The target is a bacterial protein containing a polymerase beta nucleotidyltransferase domain, and the sequence used here may cover only one domain of it. The site lies mainly along its helical C-terminal stretch, where hydrophobic side chains sit among charged ones, and takes in a small patch from earlier in the chain.

Target sequence: MLKTELCRDDDLIIETLRGALPDLAAIYRFGSTATGQAGKDSDVDIAVLPAAPLDPTFRWTLQERLAVALHRSVDLVDLLQASTVMRMQVLESAILLFDGGPAARLRFETAACSGYARLNEERRAILDQVRREGTVYGR

The starting design was a helical minibinder of 71 residues: MSRRARRRNRRLARRAFRAIGVPESEVEEHVDAFIRLLEGGDAAAERFLRRLDKENREFLEEVFEILEAAR

Folding the sequences together gives this model.
């Protein structure tokens, strides 16, 4: 029953976002509704990979339109403007709802994973430096 | 905190904030808050760190703990 409601919801999400956003490369559903942890009142977490960064007011307007259409709270993420951490969080749980630009989508997903790996390497290097300079041997 | 340790800690904090993507124009403000926290704590500095997303906050907390222990 919840699965059937999400399938119908997914059709509404795709229709609404494709109607409003030309050249949309991808739509994902993520978070608790994608992992199977959601209750009836859980937020619907949606991410888009648009052709260009969304104006914040327009993104909010789309978020409200989706919430009305779905009769649920919606969180809409623009992946072009999301942090490295947020991109990876989305991709870890994502269900791909729409693939409008496979090449652009694959480039984005590869870059997001590589960026996260580089972030973790940089963090490790910083912690190592802090340990070296902050220990008894640091002067 | 000694002047030498303070300079070292500012340099290390600066690198950490740059790594998590703080815009260059904001880096010194972040470093100032971080150093105030190391020097005895500050409620505003604590609230400032809580605004960071969880993973970035955990990273900075680890940097903080190492530097605090080394004082």
């Amino acid at each position: 029953m919840l699965k059937t409601e999400l399938c119908r919801d997914d059709d509404l999400i795709i229709e609404t976002l494709r109607g409003a956003l030309p050249d949309l490369a991808a739509i994902y559903r993520f978070g608790s509704t994608a992992t199977g942890q959601a209750g009836k009142d859980s937020d619907v977490d949606i991410a888009v990979l648009p052709a260009a960064p969304l104006d914040p007011t327009f993104r909010w307007t789309l978020q409200e339109r989706l919430a009305v259409a779905l009769h649920r709270s919606v969180d809409l993420v623009d992946l072009l403007q999301a942090s490295t951490v947020m991109r990876m969080q989305v991709l870890e749980s994502a269900i791909l709802l729409f693939d409008g630009g496979p090449a652009a989508r694959l480039r984005f997903e590869t870059a997001a994973c590589s960026g996260y790996a580089r972030l973790n390497e940089e963090r490790r290097a910083i912690l190592d430096q802090v340990r070296r300079e902050g220990t008894v041997y640091g002067r | 905190m000694s002047r030498r340790a303070r300079r070292r800690n500012r340099r290390l904090a600066r690198r950490a904030f740059r790594a998590i993507g703080v815009p260059e124009s904001e880096v010194e403000e972040h470093v100032d808050a971080f150093i105030r926290l190391l020097e005895g704590g500050d409620a505003a500095a604590e609230r400032f760190l809580r605004r960071l997303d969880k993973e970035n906050r955990e990273f900075l907390e680890e940097v903080f703990e190492i530097l605090e222990a080394a004082r």

All structures and outcomes described here were computed with a structural model, so they are plausible predictions that no measurement has verified.

The binder initially met the target through helices 1 and 4. Each mutant was built on, and compared with, the current lead, meaning the best design up to that point.

The first mutant combined L12Q, E62H and L67P. Binder L12, in helix 1, had rested against target Q129, V130 and E133. In helix 4, E62 had touched target L127 and formed a salt bridge with R131, while L67 had met target V130. The modelled interface deteriorated sharply, and the binder could no longer be placed reliably. Proline may have disrupted helix 4, but the other mutations removed a hydrophobic side chain and a negative charge, so the blame could not be assigned.

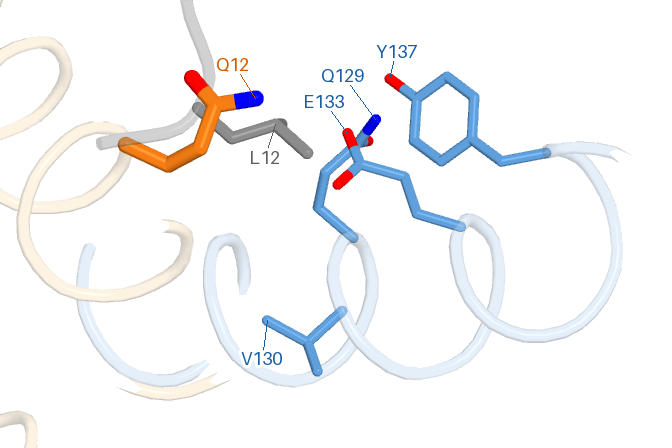
L12Q beside target Q129, V130, E133 and Y137, with the old side chain gray, the new one orange and target residues blue. These views use one predicted model apiece and draw its polar contacts as dashes; the discussion ignores those that don't recur across predictions.

N9L replaced a helix 1 asparagine that had made no consistent contact with the target. This mutation was expected to reduce affinity greatly. No dependable binding arrangement emerged, and the old contacts offered no explanation.

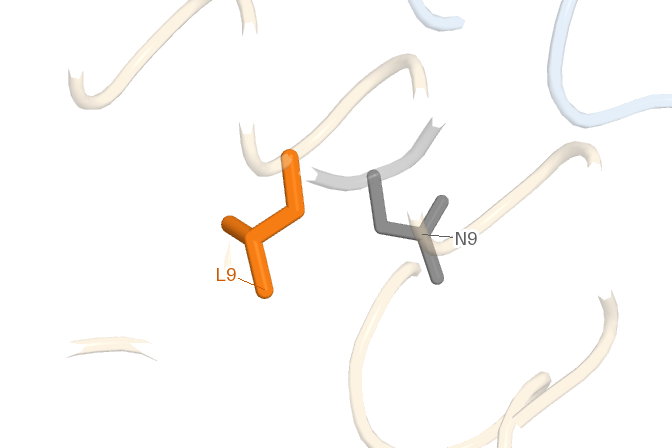
N9L, with the mutant laid onto the earlier design's pose.

E55S, F59M and E62N changed helix 4 together. Binder E55 had touched target V85, hydrogen-bonded to Y116 and paired with R123. Binder F59 had lain across target R123, I126 and L127, and binder E62 had engaged target L127 and R131. A severe deterioration of the modelled interface followed, leaving the binder's position uncertain. Losing both acidic partners of the target's arginines along with an aromatic ring was probably too much, although the separate costs were unknown.

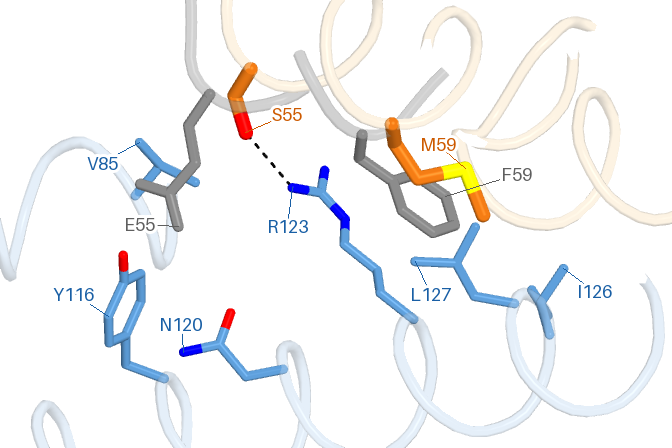
F59M and E55S with target V85, Y116, N120, R123, I126 and L127.

E55M altered only the glutamate that had reached target V85, Y116 and R123. Predicted affinity fell steeply, and the complex had no trustworthy geometry. Methionine offers similar length without a carboxylate, which suggested that the hydrogen bond and salt bridge mattered more here than filling space.

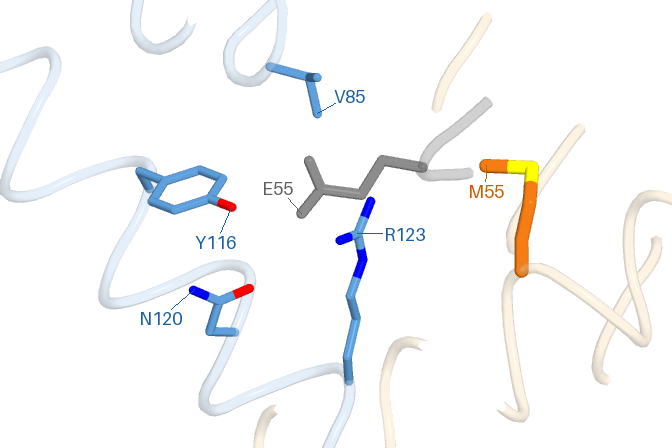
E55M laid onto the earlier design's pose, near target V85, Y116, N120 and R123.

N9L, A19V and I20L came together in helix 1. Binder A19 had only grazed target L119, E122 and I126, and neither N9 nor I20 had held a lasting contact. The modelled interface improved, and this mutant became the current lead, carrying all three mutations forward. Binder L9 now lay against target Y137, V19 met target E122 and I126, and L20 brushed target R123. Binder R8 and R11 let go of target E133, with R8 moving to target V136 and Y137, and binder A5 also reached that tyrosine.

Hydrophobic contact toward both ends of the helix may have seated it better. Since N9L alone had been damaging, its effect evidently depended on its companions, and no single mutation could take the credit.

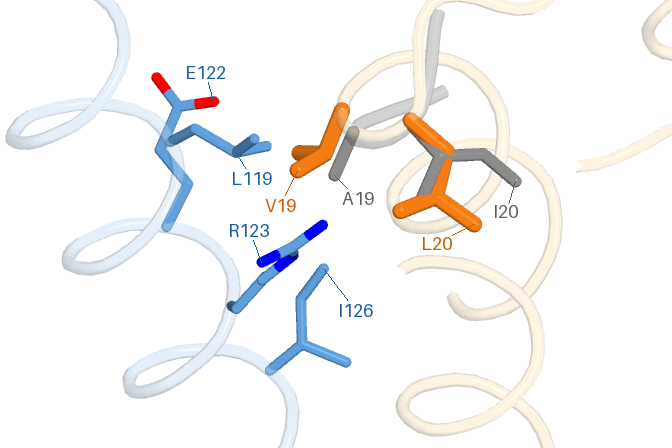
A19V and I20L with target L119, E122, R123 and I126.

F48L shortened a helix 3 side chain that had no regular contact with the target. The modelled interface deteriorated badly, with no well-defined placement for the binder. The phenylalanine may have supported the fold of this particular sequence, something contacts with the target could not establish.

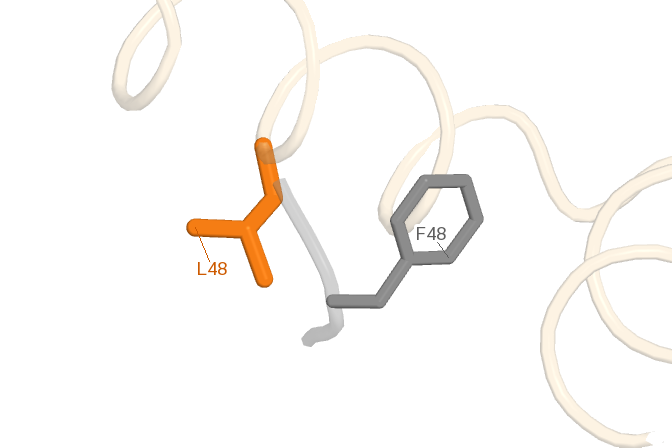
F48L, superimposed on the earlier design's pose.

G41P put proline in a binder loop, at a position that had not steadily touched the target. A large reduction in affinity was expected. The proline found no partner either, but binder A5 lost target Y137, and binder E55 lost its packing and hydrogen bond with target Y116. Binder L12 gained a contact with target Q129. Because proline forbids many backbone angles open to glycine, a reshaped loop may have shifted both binding helices.

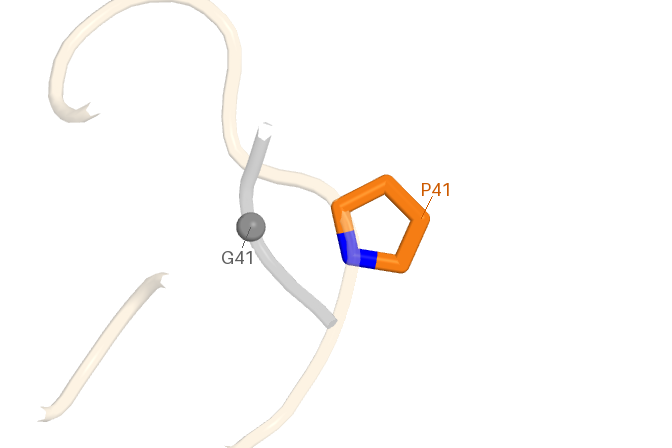
G41P, with the old binder laid onto the new pose.

L20Y placed an aromatic ring where binder L20 had lightly touched target R123. The mutation was expected to reduce affinity substantially, and no convincing complex was obtained. Tyrosine may have been too bulky or too polar for a spot that had accommodated isoleucine and leucine.

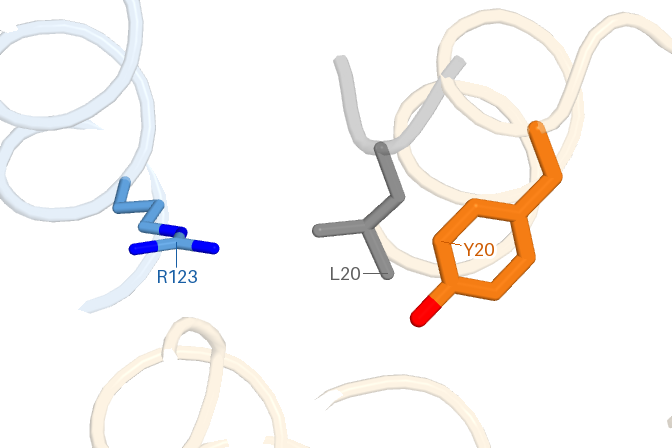
L20Y laid onto the earlier design's pose, beside target R123.

H30W enlarged a helix 2 residue that had no persistent target contact. This was expected to enhance affinity, and the mutation joined the current lead. The tryptophan itself stayed off the target, yet binder R15 gained a salt bridge with target E122, L20 settled against target R123, and D53 met target V85. The benefit was presumably indirect, perhaps through internal packing that adjusted how the binding helices were presented.

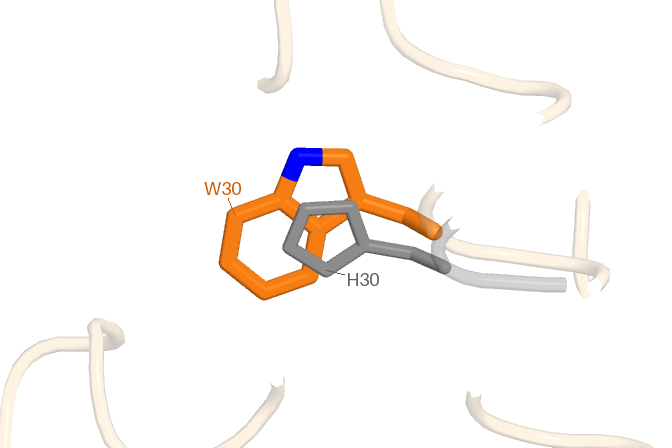
H30W in helix 2 of the binder.

F48L was then made in the lead containing W30, where F48 still had no steady contact with the target. The modelled interface improved, and L48 was carried forward. No new target contact accounted for the gain. The same mutation had been very harmful when position 30 was histidine, so the two positions appeared to be coupled. One possibility was that the larger tryptophan compensated for the smaller leucine within the binder.

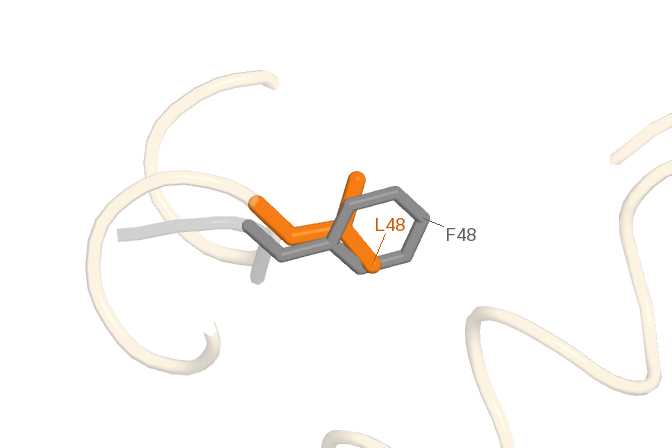
F48L in helix 3 of the binder.

S2I, R8Q and A70I altered both ends of the binder. S2 had hydrogen-bonded to the backbone of target R139, R8 had leaned on target V136 and Y137, and A70 had sat against target G134 and T135. Predicted affinity dropped markedly, and the binding mode became unclear. Isoleucine lacks serine's hydroxyl and might have crowded the close approach at position 70, while glutamine has less reach than arginine. Any of these could have contributed.

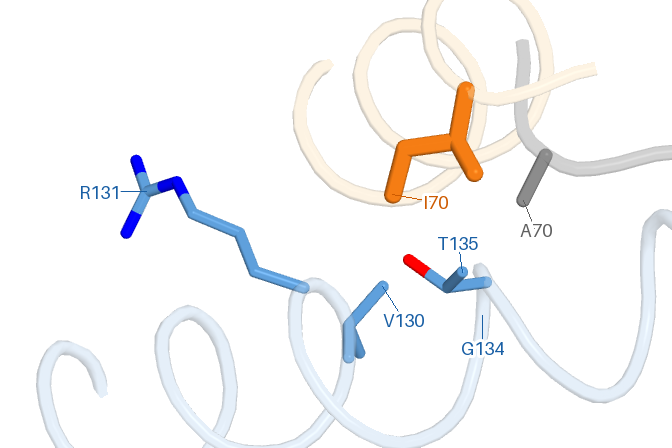
A70I with target V130, R131, G134 and T135.

L9W exchanged the binder leucine resting on target Y137 for tryptophan. The modelled interface deteriorated greatly, and no reliable arrangement remained. Aromatic rings can pair favorably, but the rigid indole probably did not fit the space that leucine had occupied.

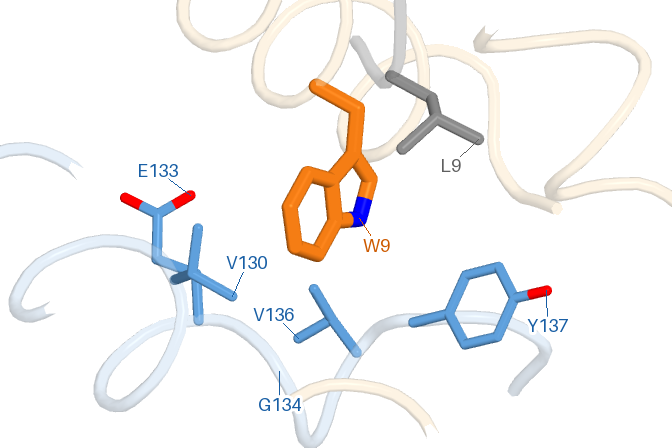
L9W with target V130, E133, G134, V136 and Y137.

E62Q neutralized the binder glutamate that had touched target L127 and paired with R131. Expected affinity was essentially unchanged, and the current lead kept E62. Glutamine preserved the contact with target L127 while giving up the salt bridge. That ion pair therefore seemed to contribute little, as often happens when water competes for the charges.

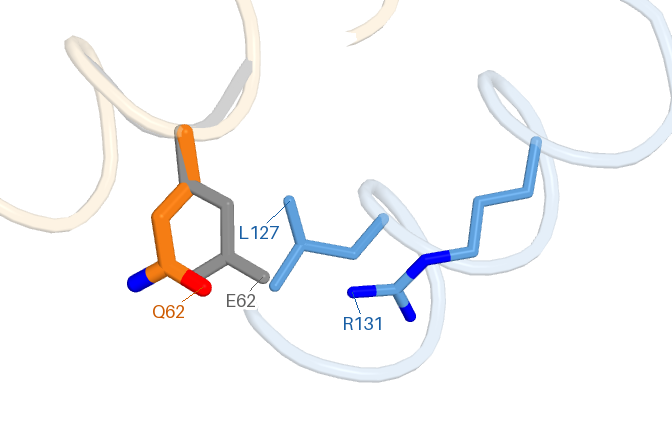
E62Q with target L127 and R131.

R15Y replaced a binder arginine that had formed a salt bridge with target E122, lain against I126 and hydrogen-bonded to Q129. The modelled interface was about as good as before, and the lead retained R15. Tyrosine kept only the contact with target I126. Covering that hydrophobic side chain may have been the position's main job, or the ring may have made up for the lost polar interactions.

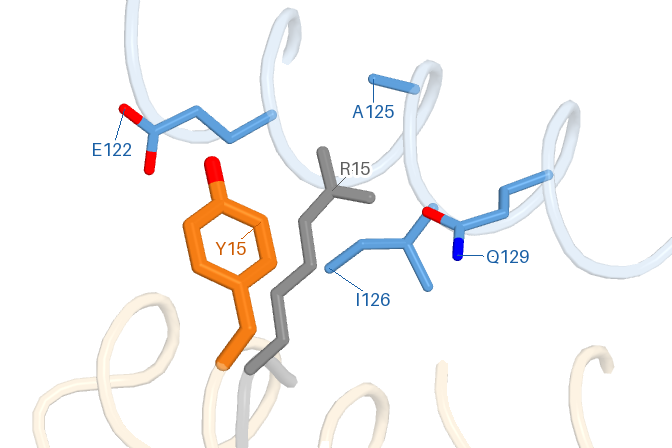
R15Y with target E122, A125, I126 and Q129.

L9A, L20N and D42E were introduced together. Binder L9 had contacted target Y137 and L20 had contacted target R123, whereas D42, in a binder loop, had no stable partner on the target. The modelled interface deteriorated heavily, and the binder adopted a different pose. Neither A9 nor E42 held a target contact, while N20 made a backbone hydrogen bond with target R123. Removing both leucines plausibly unseated helix 1, though a role for D42E could not be excluded.

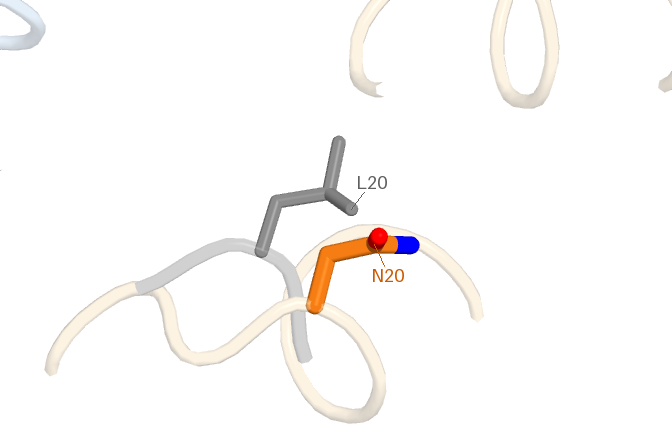
L20N, with the old binder superimposed on the new pose.

F59L removed the helix 4 ring that had spanned target R123, I126 and L127. Affinity was predicted to fall a long way, and the binder had no settled position. Leucine is also hydrophobic, so the breadth and flatness of phenylalanine probably mattered. This agreed with the earlier mutant containing F59M, although that one had not isolated the position.

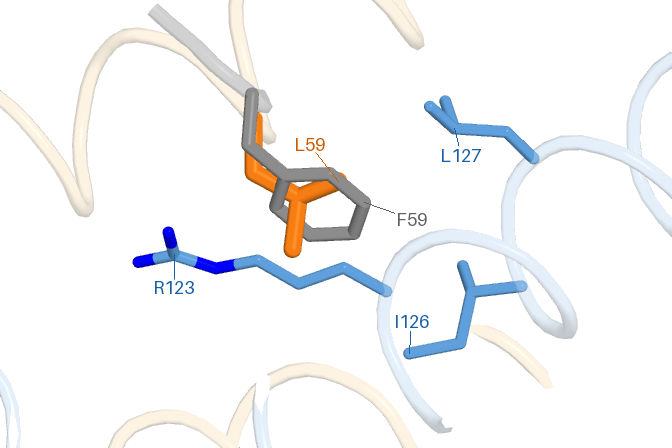
F59L with target R123, I126 and L127.

R15L, V19I and E55F involved both binding helices. Binder R15 had engaged target E122, I126 and Q129, V19 had touched target E122 and I126, and E55 had met target V85 while bonding to Y116 and R123. The combination was expected to reduce affinity severely, and it yielded no credible placement. Loss of the carboxylate was a likely contributor, given the result with E55M, but the helix 1 mutations may have added to the damage.

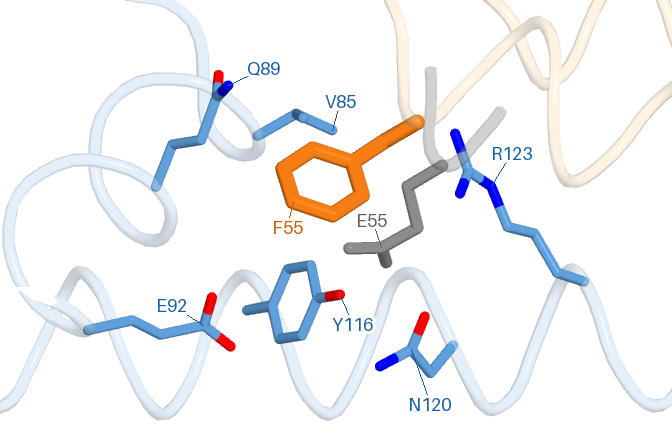
E55F with target V85, Q89, E92, Y116, N120 and R123.

The best design overall carried N9L, A19V, I20L, H30W and F48L. Its modelled interface was greatly improved over the start and was predicted with confidence.

Final sequence: MSRRARRRLRRLARRAFRVLGVPESEVEEWVDAFIRLLEGGDAAAERLLRRLDKENREFLEEVFEILEAAR

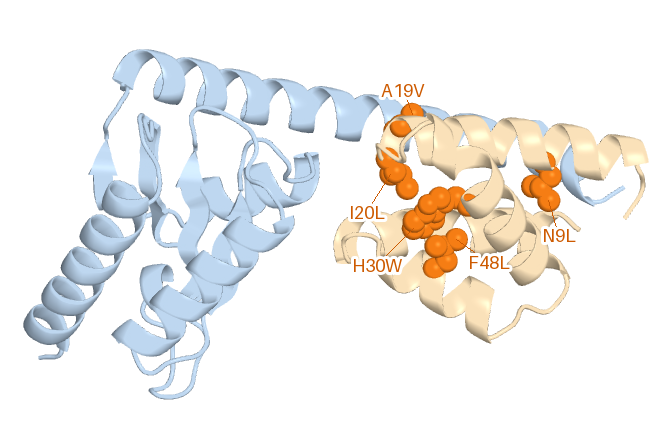
The whole final complex, with the target pale blue, the binder pale orange and side chains that differ from the start as orange spheres.

For this target, the predictions favored a binder that covered the hydrophobic strip of I126, L127, V130 and Y137 and supplied an acidic partner for Y116 and R123. On binder helix 4, the clearest preferences were glutamate at 55 and phenylalanine at 59. Binder I66 and L67 covered target V130, and the small A70 sat close to target G134. On helix 1, the favored set was moderately sized and aliphatic: leucine at 9 against target Y137, valine at 19 against target I126, and leucine at 20 against target R123. Binder positions 15 and 62 each tolerated an uncharged residue that preserved the packing.

Away from the interface, the predictions favored tryptophan at binder position 30, and leucine at 48 only in its company. They argued against removing the carboxylate at 55, shrinking the ring at 59, placing large aromatics at 9 or 20, and replacing the loop glycine at 41 with proline. Leucine at 9 was likewise favored only alongside the mutations at 19 and 20, so these preferences were best read as combinations.